# A nanobody against a LysR family regulator

The binder covers a largely helical surface of a LysR family transcriptional regulator from the Pseudomonas syringae group, where small nonpolar side chains lie among charged and polar ones.

Target: MAMDRLKAMANFVRIVDSGSLSAAADITGQSVASLVRSLAALESHLGVRLLNRSTRRMALTDEGEEYLHWSRRMLADFDDMEHRLDGRDGVVLTVA

Starting nanobody: QVQLVESGGGLVQPGGSLRLSCAASGSISGFELIGWYRQAPGEQRESVASMLRDGGTHYADSVKGRFTISRDNAKNTVALQMNSLKPEDTAVYYCHAIVREGGGYEDYWGQGTQVTVSS

The predicted pose of the binder on its target:
Amino acid sequence: MAMDRLKAMANFVRIVDSGSLSAAADITGQSVASLVRSLAALESHLGVRLLNRSTRRMALTDEGEEYLHWSRRMLADFDDMEHRLDGRDGVVLTVA
Amino acid sequence: QVQLVESGGGLVQPGGSLRLSCAASGSISGFELIGWYRQAPGEQRESVASMLRDGGTHYADSVKGRFTISRDNAKNTVALQMNSLKPEDTAVYYCHAIVREGGGYEDYWGQGTQVTVSS
Repeated sequence: MAMDRLKAMANFVRIVDSGSLSAAADITGQSVASLVRSLAALESHLGVRLLNRSTRRMALTDEGEEYLHWSRRMLADFDDMEHRLDGRDGVVLTVA
Repeated sequence: QVQLVESGGGLVQPGGSLRLSCAASGSISGFELIGWYRQAPGEQRESVASMLRDGGTHYADSVKGRFTISRDNAKNTVALQMNSLKPEDTAVYYCHAIVREGGGYEDYWGQGTQVTVSS
């Protein structure tokens, strides 16, 4: 998996968990524009919309719920692999 | 092709106010993001204020409480109200937009408007 894709997955999960792009930007220290580009590129690559952004509140699409489920599993497995190598717990998937 | 044209820059005293405006050639209600960047001499361009398609806003810490971004969909403009200006706010201010196009996105930039805060 390309490093850009792993970062895009992590950004998507953070956006959902934070409830907004703005909140995710504050938590991750990324610009809002960076997160917008990351989400747009991810959706373009997948050929689907993951979030409905036409309303006041962000909502997952059906595809977004499925992708979120898989993204959480994959990121957890990646964290587990790195934990075993470094002896650390809770490595944040912030690709820099 | 989206064109962005800034106006409202100028010279102002510390503590003063300015209102920047950005006119867009495309419908701003369809942009993923529209907002303002600035660049001071010898510095990197930095995000100042952004407005998302859903109306959410985000501000740089250095301008929170002093600057307000707003949009007027009927006039197809976005504005930056800048209050309590400081010499550190001196920069060229650029309108910026992200537009989803085809299989990706495109960034668009205006030409910039100079803001100078000096006694």

Nothing here has been made or assayed; all structures and binding effects are computed. Numbering is sequential along each chain, not by an antibody scheme. Each step makes substitutions in the nanobody's parent sequence, the best design up to that point.

## CDR2 and the tip of CDR3

The first step combines Arg53→Gln and His58→Asn in CDR2. The binder's Arg53 lies near the like-charged target Arg49, while His58 rests on target Ser22 and Val32 and hydrogen-bonds to Asp26. With both substitutions, the binder is predicted to bind more avidly, and this becomes the parent sequence. Gln53 lies against target Arg53. Asn58 keeps the Val32 contact and hydrogen-bonds to Ser22, which loses its bond to binder Thr57. Relief of charge repulsion may contribute, but the two effects cannot be separated.

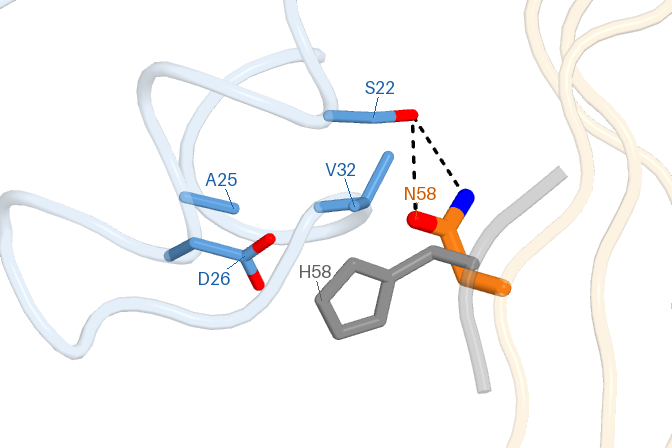
His58→Asn beside target Ser22, Asp26 and Val32, with the old side chain gray, the new one orange and target residues blue. Here and below, any dashes link polar atoms that lie close in one sampled model; the description keeps to bonds found in a majority of the models.

Next come Gln53→Ser and Arg100→Asp. Gln53 contacts target Arg53; Arg100, in CDR3, forms a salt bridge with target Glu43 and leans on Arg49, close to both target arginines. Predicted affinity stands far below the parent's. No reliable binding arrangement emerges. An aspartate facing Glu43 could be responsible, though the serine may share the blame.

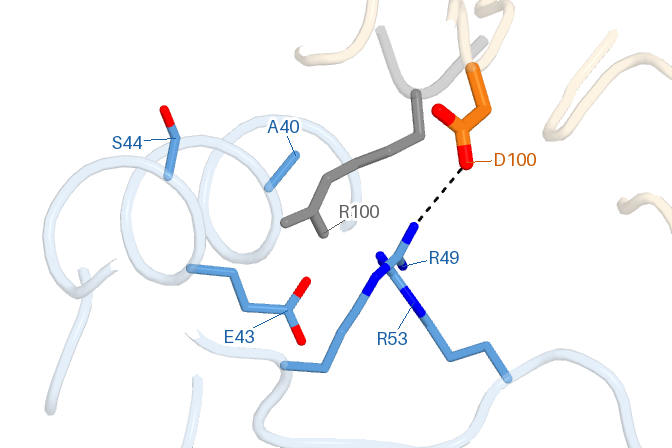
Arg100→Asp with target Glu43, Arg49 and Arg53.

Gly103→Phe replaces a residue whose backbone hydrogen-bonds to target Ser44. If the binder takes it on, engagement is expected to be impaired. Phe103 keeps that bond and adds contacts with target Ser44, Gly47 and Val48, while binder His96 bonds to target Arg37. These gains do not explain the decline; the bulky ring may strain the loop.

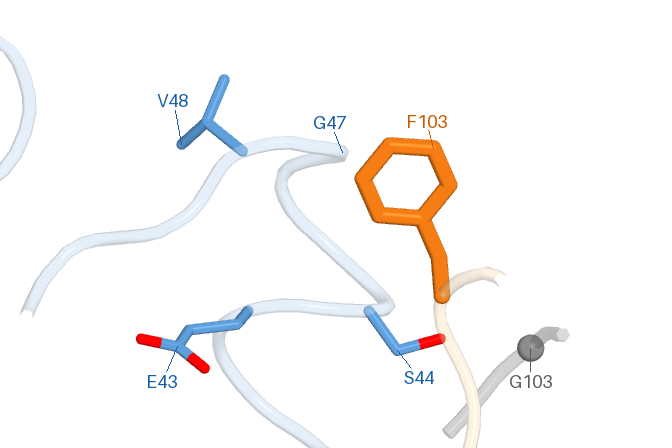
Gly103→Phe with target Ser44, Gly47 and Val48.

Arg100→Lys retains the positive charge that pairs with target Glu43. Carrying it, the binder is predicted to be much weaker than the parent. The model cannot place it with confidence. Charge alone seems insufficient, perhaps because lysine lacks arginine's reach and flat, multiply hydrogen-bonding guanidinium group.

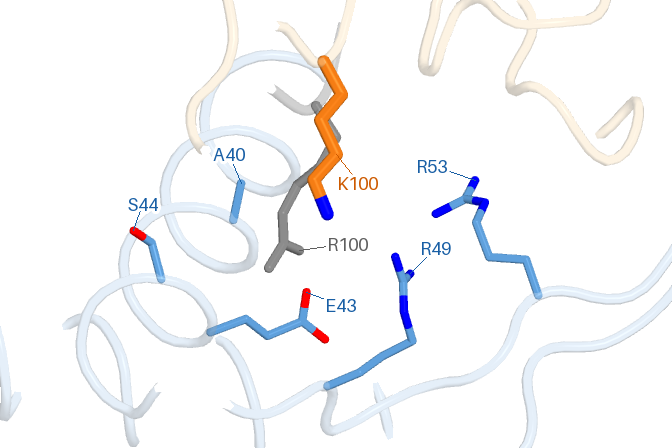
Arg100→Lys with target Glu43, Arg49 and Arg53.

## CDR3 along the target helix

Asp107→Arg reverses the charge of a residue salt-bridged to target Arg37. The binder is expected to bind far less avidly. Its position becomes uncertain, plausibly because an attractive pair gives way to two positive charges.

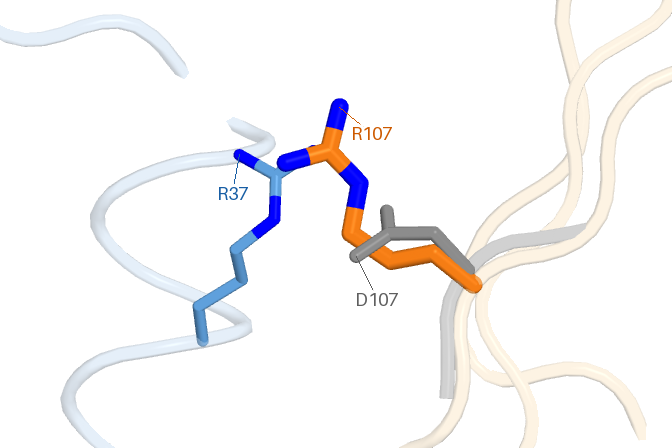
Asp107→Arg near target Arg37, with the variant laid onto the parent's pose.

The next step pairs His96→Glu with Gly103→Pro. His96 only grazes target Arg37, and Gly103 bonds to target Ser44. Computed affinity falls well below the parent's. Glu96 gains a salt bridge with Arg37, but Pro103 trades the Ser44 bond for contact with target Gly47. In CDR1, Glu32 and Leu33 lose packing against target Arg53 and Val32, respectively. Proline may distort the loop, although neither substitution is tested alone.

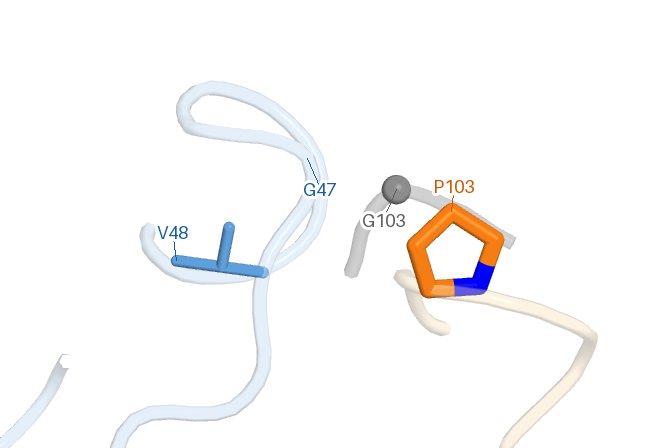
Gly103→Pro near target Gly47 and Val48, with the parent laid onto the new pose.

Ile98→Thr comes with Gly104→Ala. Ile98 sits on target Ala33, Val36 and Arg37, whereas Gly104 just brushes target Ser44. Modelled engagement is severely impaired. No dependable complex is found. Smaller, polar threonine may cover the nonpolar patch poorly, or alanine may hinder the turn.

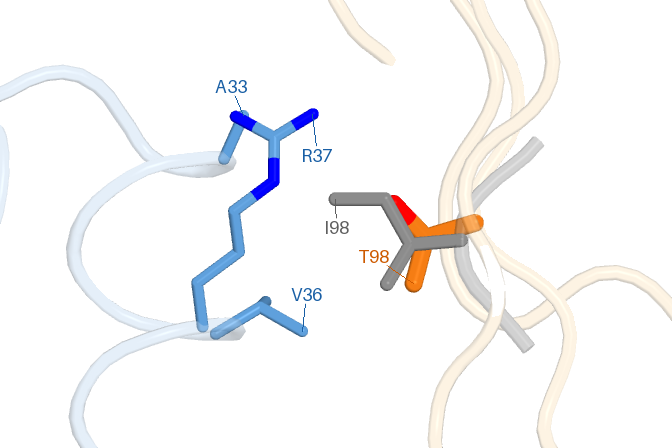
Ile98→Thr with target Ala33, Val36 and Arg37.

Gly102→Pro alters a CDR3 position with no lasting target contact. Carrying it, the binder is predicted to be stronger, and it becomes the parent sequence. Pro102 also stays clear of the target, but the binder's Gly104 backbone now bonds to target Ser44, while Glu32 loses packing against target Arg53. Proline may stiffen the loop in a useful shape.

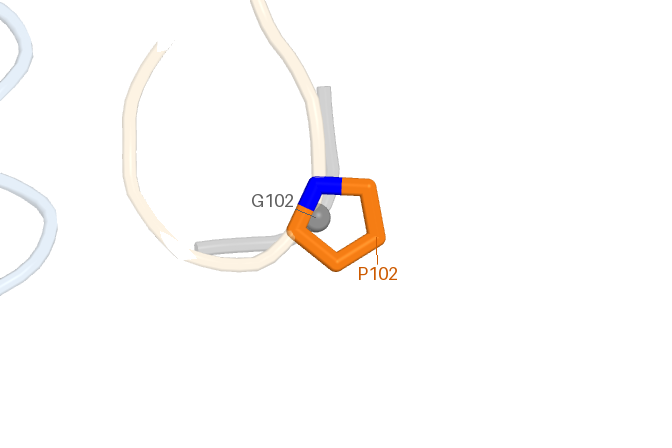
Gly102→Pro, with no target residue close enough to draw.

## The nonpolar face and its neighbors

Tyr105→Arg replaces a ring lying on target Arg37 and Ala40. The binder is predicted to bind far less avidly. It adopts a different pose, with Arg105 salt-bridged to target Asp26 and touching Ser22, Ala25 and Gln30. Repulsion from Arg37 may disfavor the original arrangement.

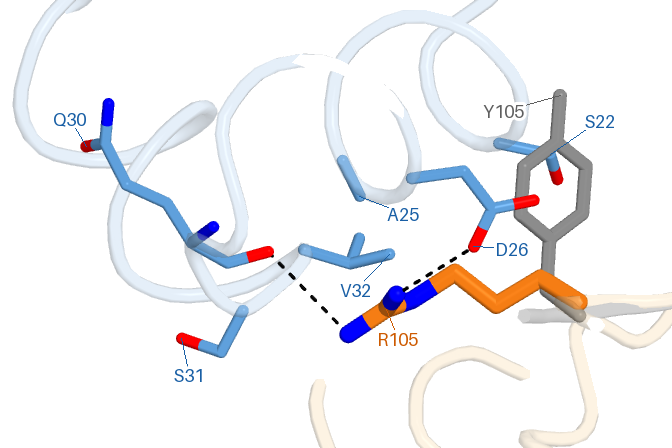
Tyr105→Arg with target Ser22, Ala25, Asp26 and Gln30, the parent laid onto the new pose.

Leu52→Asn and Tyr105→Ser change residues resting on target Leu21 and Val32, and on target Arg37 and Ala40, respectively. Predicted affinity stands below the parent's. Asn52 retains only Leu21, and Ser105 scarcely reaches either partner. Binder Asp107 gains packing against Arg37, while Arg100 loses it against target Arg49. Reduced nonpolar contact at either site could account for the result.

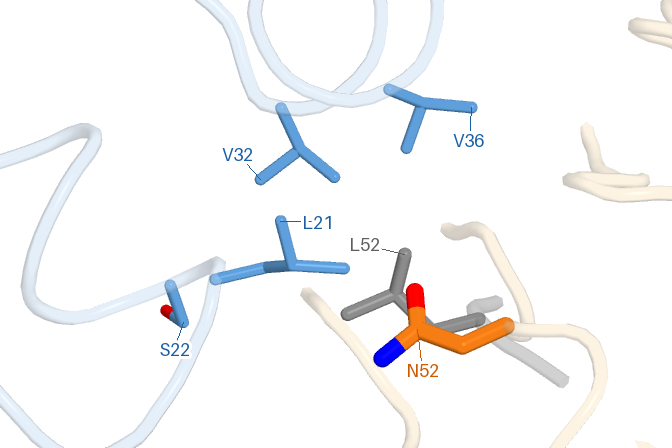
Leu52→Asn with target Leu21 and Val32.

Leu52→Phe and Gln53→Ile follow. Leu52 covers target Leu21 and Val32, while Gln53 now only skims target Arg53 and Ser54. Engagement is expected to be greatly impaired. The model settles on no convincing pose. Phenylalanine may fit the leucine's space badly, or isoleucine may suit its polar surroundings poorly.

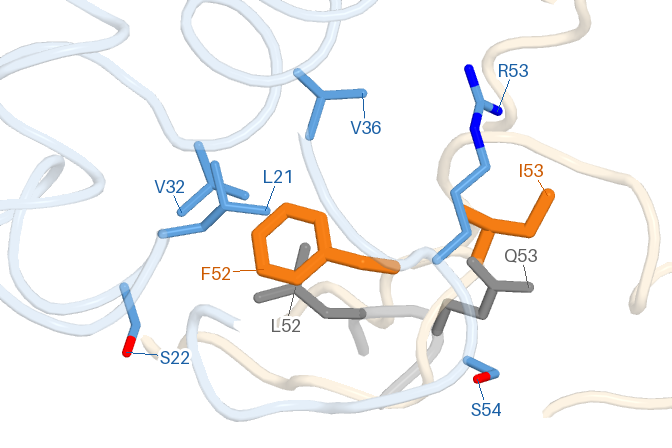
Leu52→Phe and Gln53→Ile with target Leu21, Val32, Arg53 and Ser54.

## The charged and polar rim

Arg100→Ile accompanies Gly103→Asn. Arg100 pairs with target Glu43 and contacts Ala40 and Arg49; Gly103 bonds to target Ser44. This variant is computed to be a much weaker binder than the parent. It cannot be positioned reliably. Losing arginine fits the earlier results at position 100, though asparagine's share is unknown.

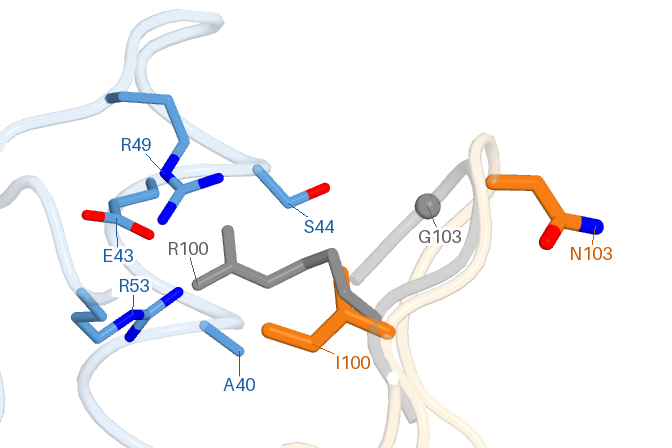
Arg100→Ile and Gly103→Asn with target Glu43, Ser44 and Arg49.

Glu32→Val removes a CDR1 side chain that touches target Val36 and forms salt bridges with target Arg49 and Arg53. The binder is predicted to bind far less avidly. No trustworthy pose remains. The carboxylate probably offsets the positive charge gathered there, including that of binder Arg100.

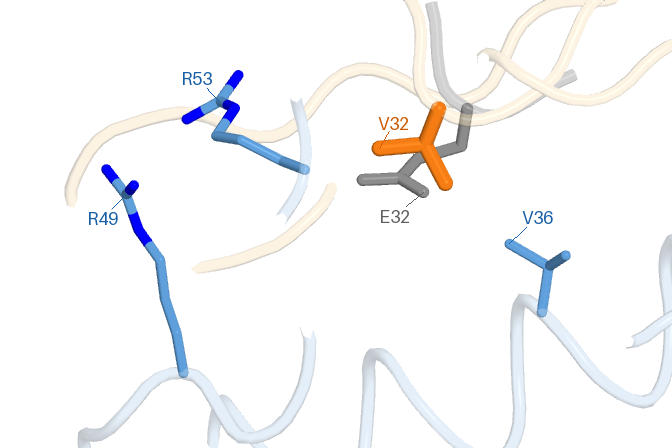
Glu32→Val with target Val36, Arg49 and Arg53.

Thr57→Ile changes a CDR2 residue in marginal contact with target Ser22. Computed affinity stands about level with the parent's, and the parent is retained. Ile57 makes no consistent contact, suggesting that this side chain contributes little.

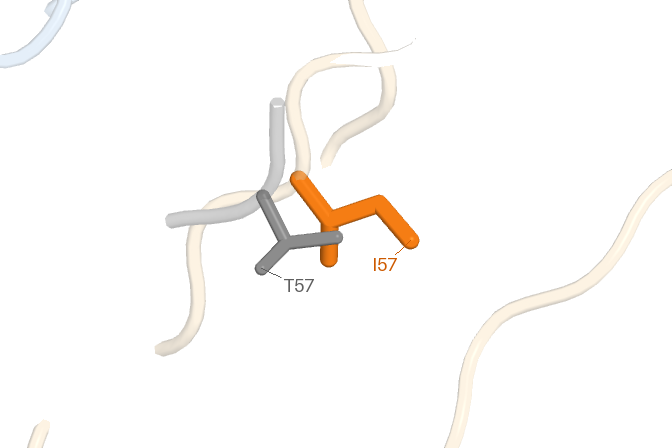
Thr57→Ile, with no target residue close enough to draw.

Gly103→Ser revisits the residue bonded to target Ser44. Engagement is expected to be preserved, and the parent again stays. The backbone bond persists, and binder Glu32 regains packing against target Arg53. This position appears to tolerate a small side chain.

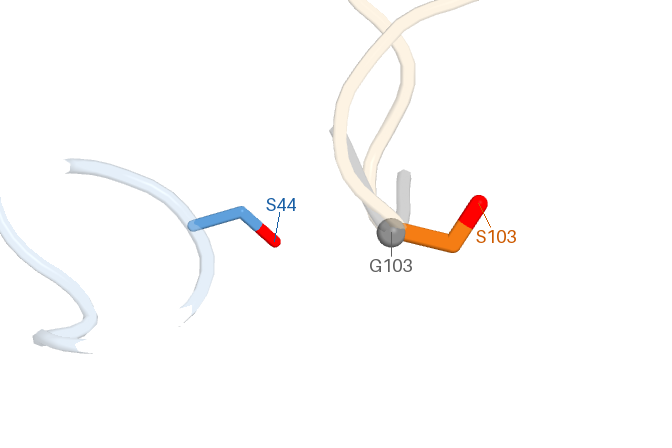
Gly103→Ser with target Ser44.

## The surface around target Arg37

Tyr105→Pro exchanges the aromatic ring on target Arg37 and Ala40 for a compact aliphatic one. The binder is predicted to be stronger, and it becomes the parent sequence. Pro105 keeps both contacts and adds target Ala41, although the bond from binder Gly104 to target Ser44 disappears. A rigid, nonpolar ring may fit this alanine-rich surface better than tyrosine, arginine or serine.

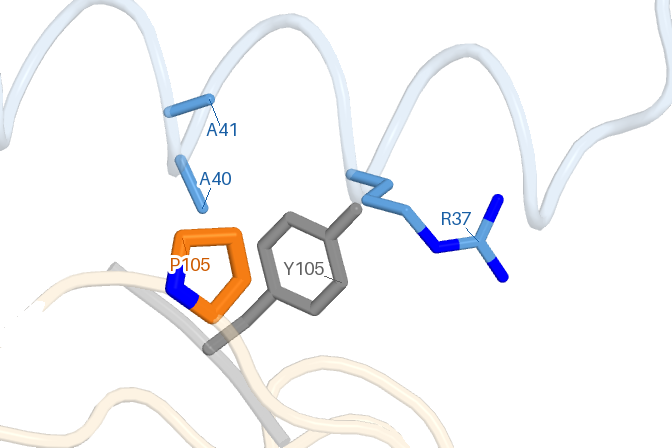
Tyr105→Pro with target Arg37, Ala40 and Ala41.

Asp107→Glu lengthens the acid paired with target Arg37. The binder is predicted to bind less avidly. Glu107 keeps the salt bridge and lies along Arg37, but binder Pro105 loses its contact with that arginine. The extra methylene may upset their shared fit.

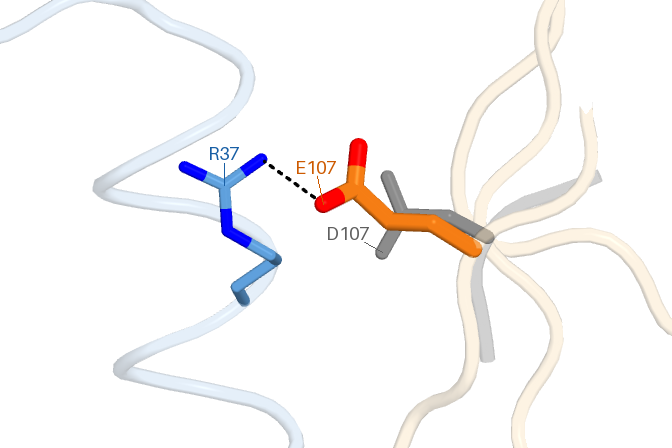
Asp107→Glu with target Arg37.

## What the target asks of a binder

The best design carries Arg53→Gln, His58→Asn, Gly102→Pro and Tyr105→Pro. It is predicted to bind far better than the starting nanobody, with moderate confidence in the modelled interface.

Best design: QVQLVESGGGLVQPGGSLRLSCAASGSISGFELIGWYRQAPGEQRESVASMLQDGGTNYADSVKGRFTISRDNAKNTVALQMNSLKPEDTAVYYCHAIVREPGGPEDYWGQGTQVTVSS

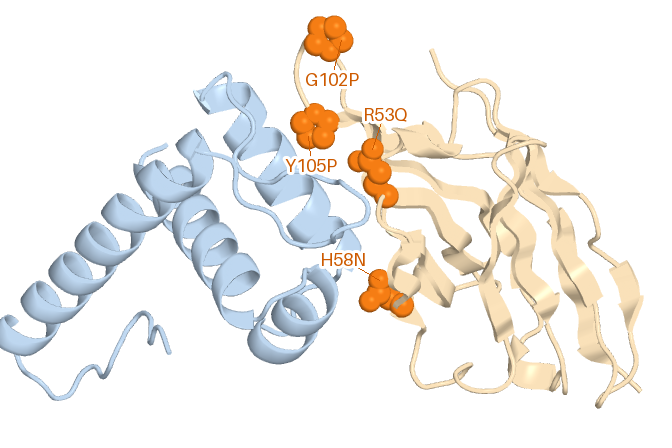
The whole complex, with the target pale blue, the binder pale orange and substituted side chains as orange spheres.

The predictions favor an aliphatic center, with binder Leu33, Leu52 and Ile98 covering target Leu21, Val32, Ala33 and Val36, though none of the three is varied alone. Around it they favor specific charged partners: binder Glu32 for target Arg53, Arg100 for target Glu43, and Asp107 for target Arg37. Even lysine at 100 or glutamate at 107 lowers predicted affinity.

In CDR2, the neutral pair Gln53 and Asn58 is preferred, and position 57 accepts threonine or isoleucine. In CDR3, the predictions favor proline at 102 to shape the loop, proline at 105 against target Ala40 and Ala41, and glycine or serine at 103. They disfavor bulk at 103, loss of the acid at 32, and positive charge at 105 or 107 beside target Arg37.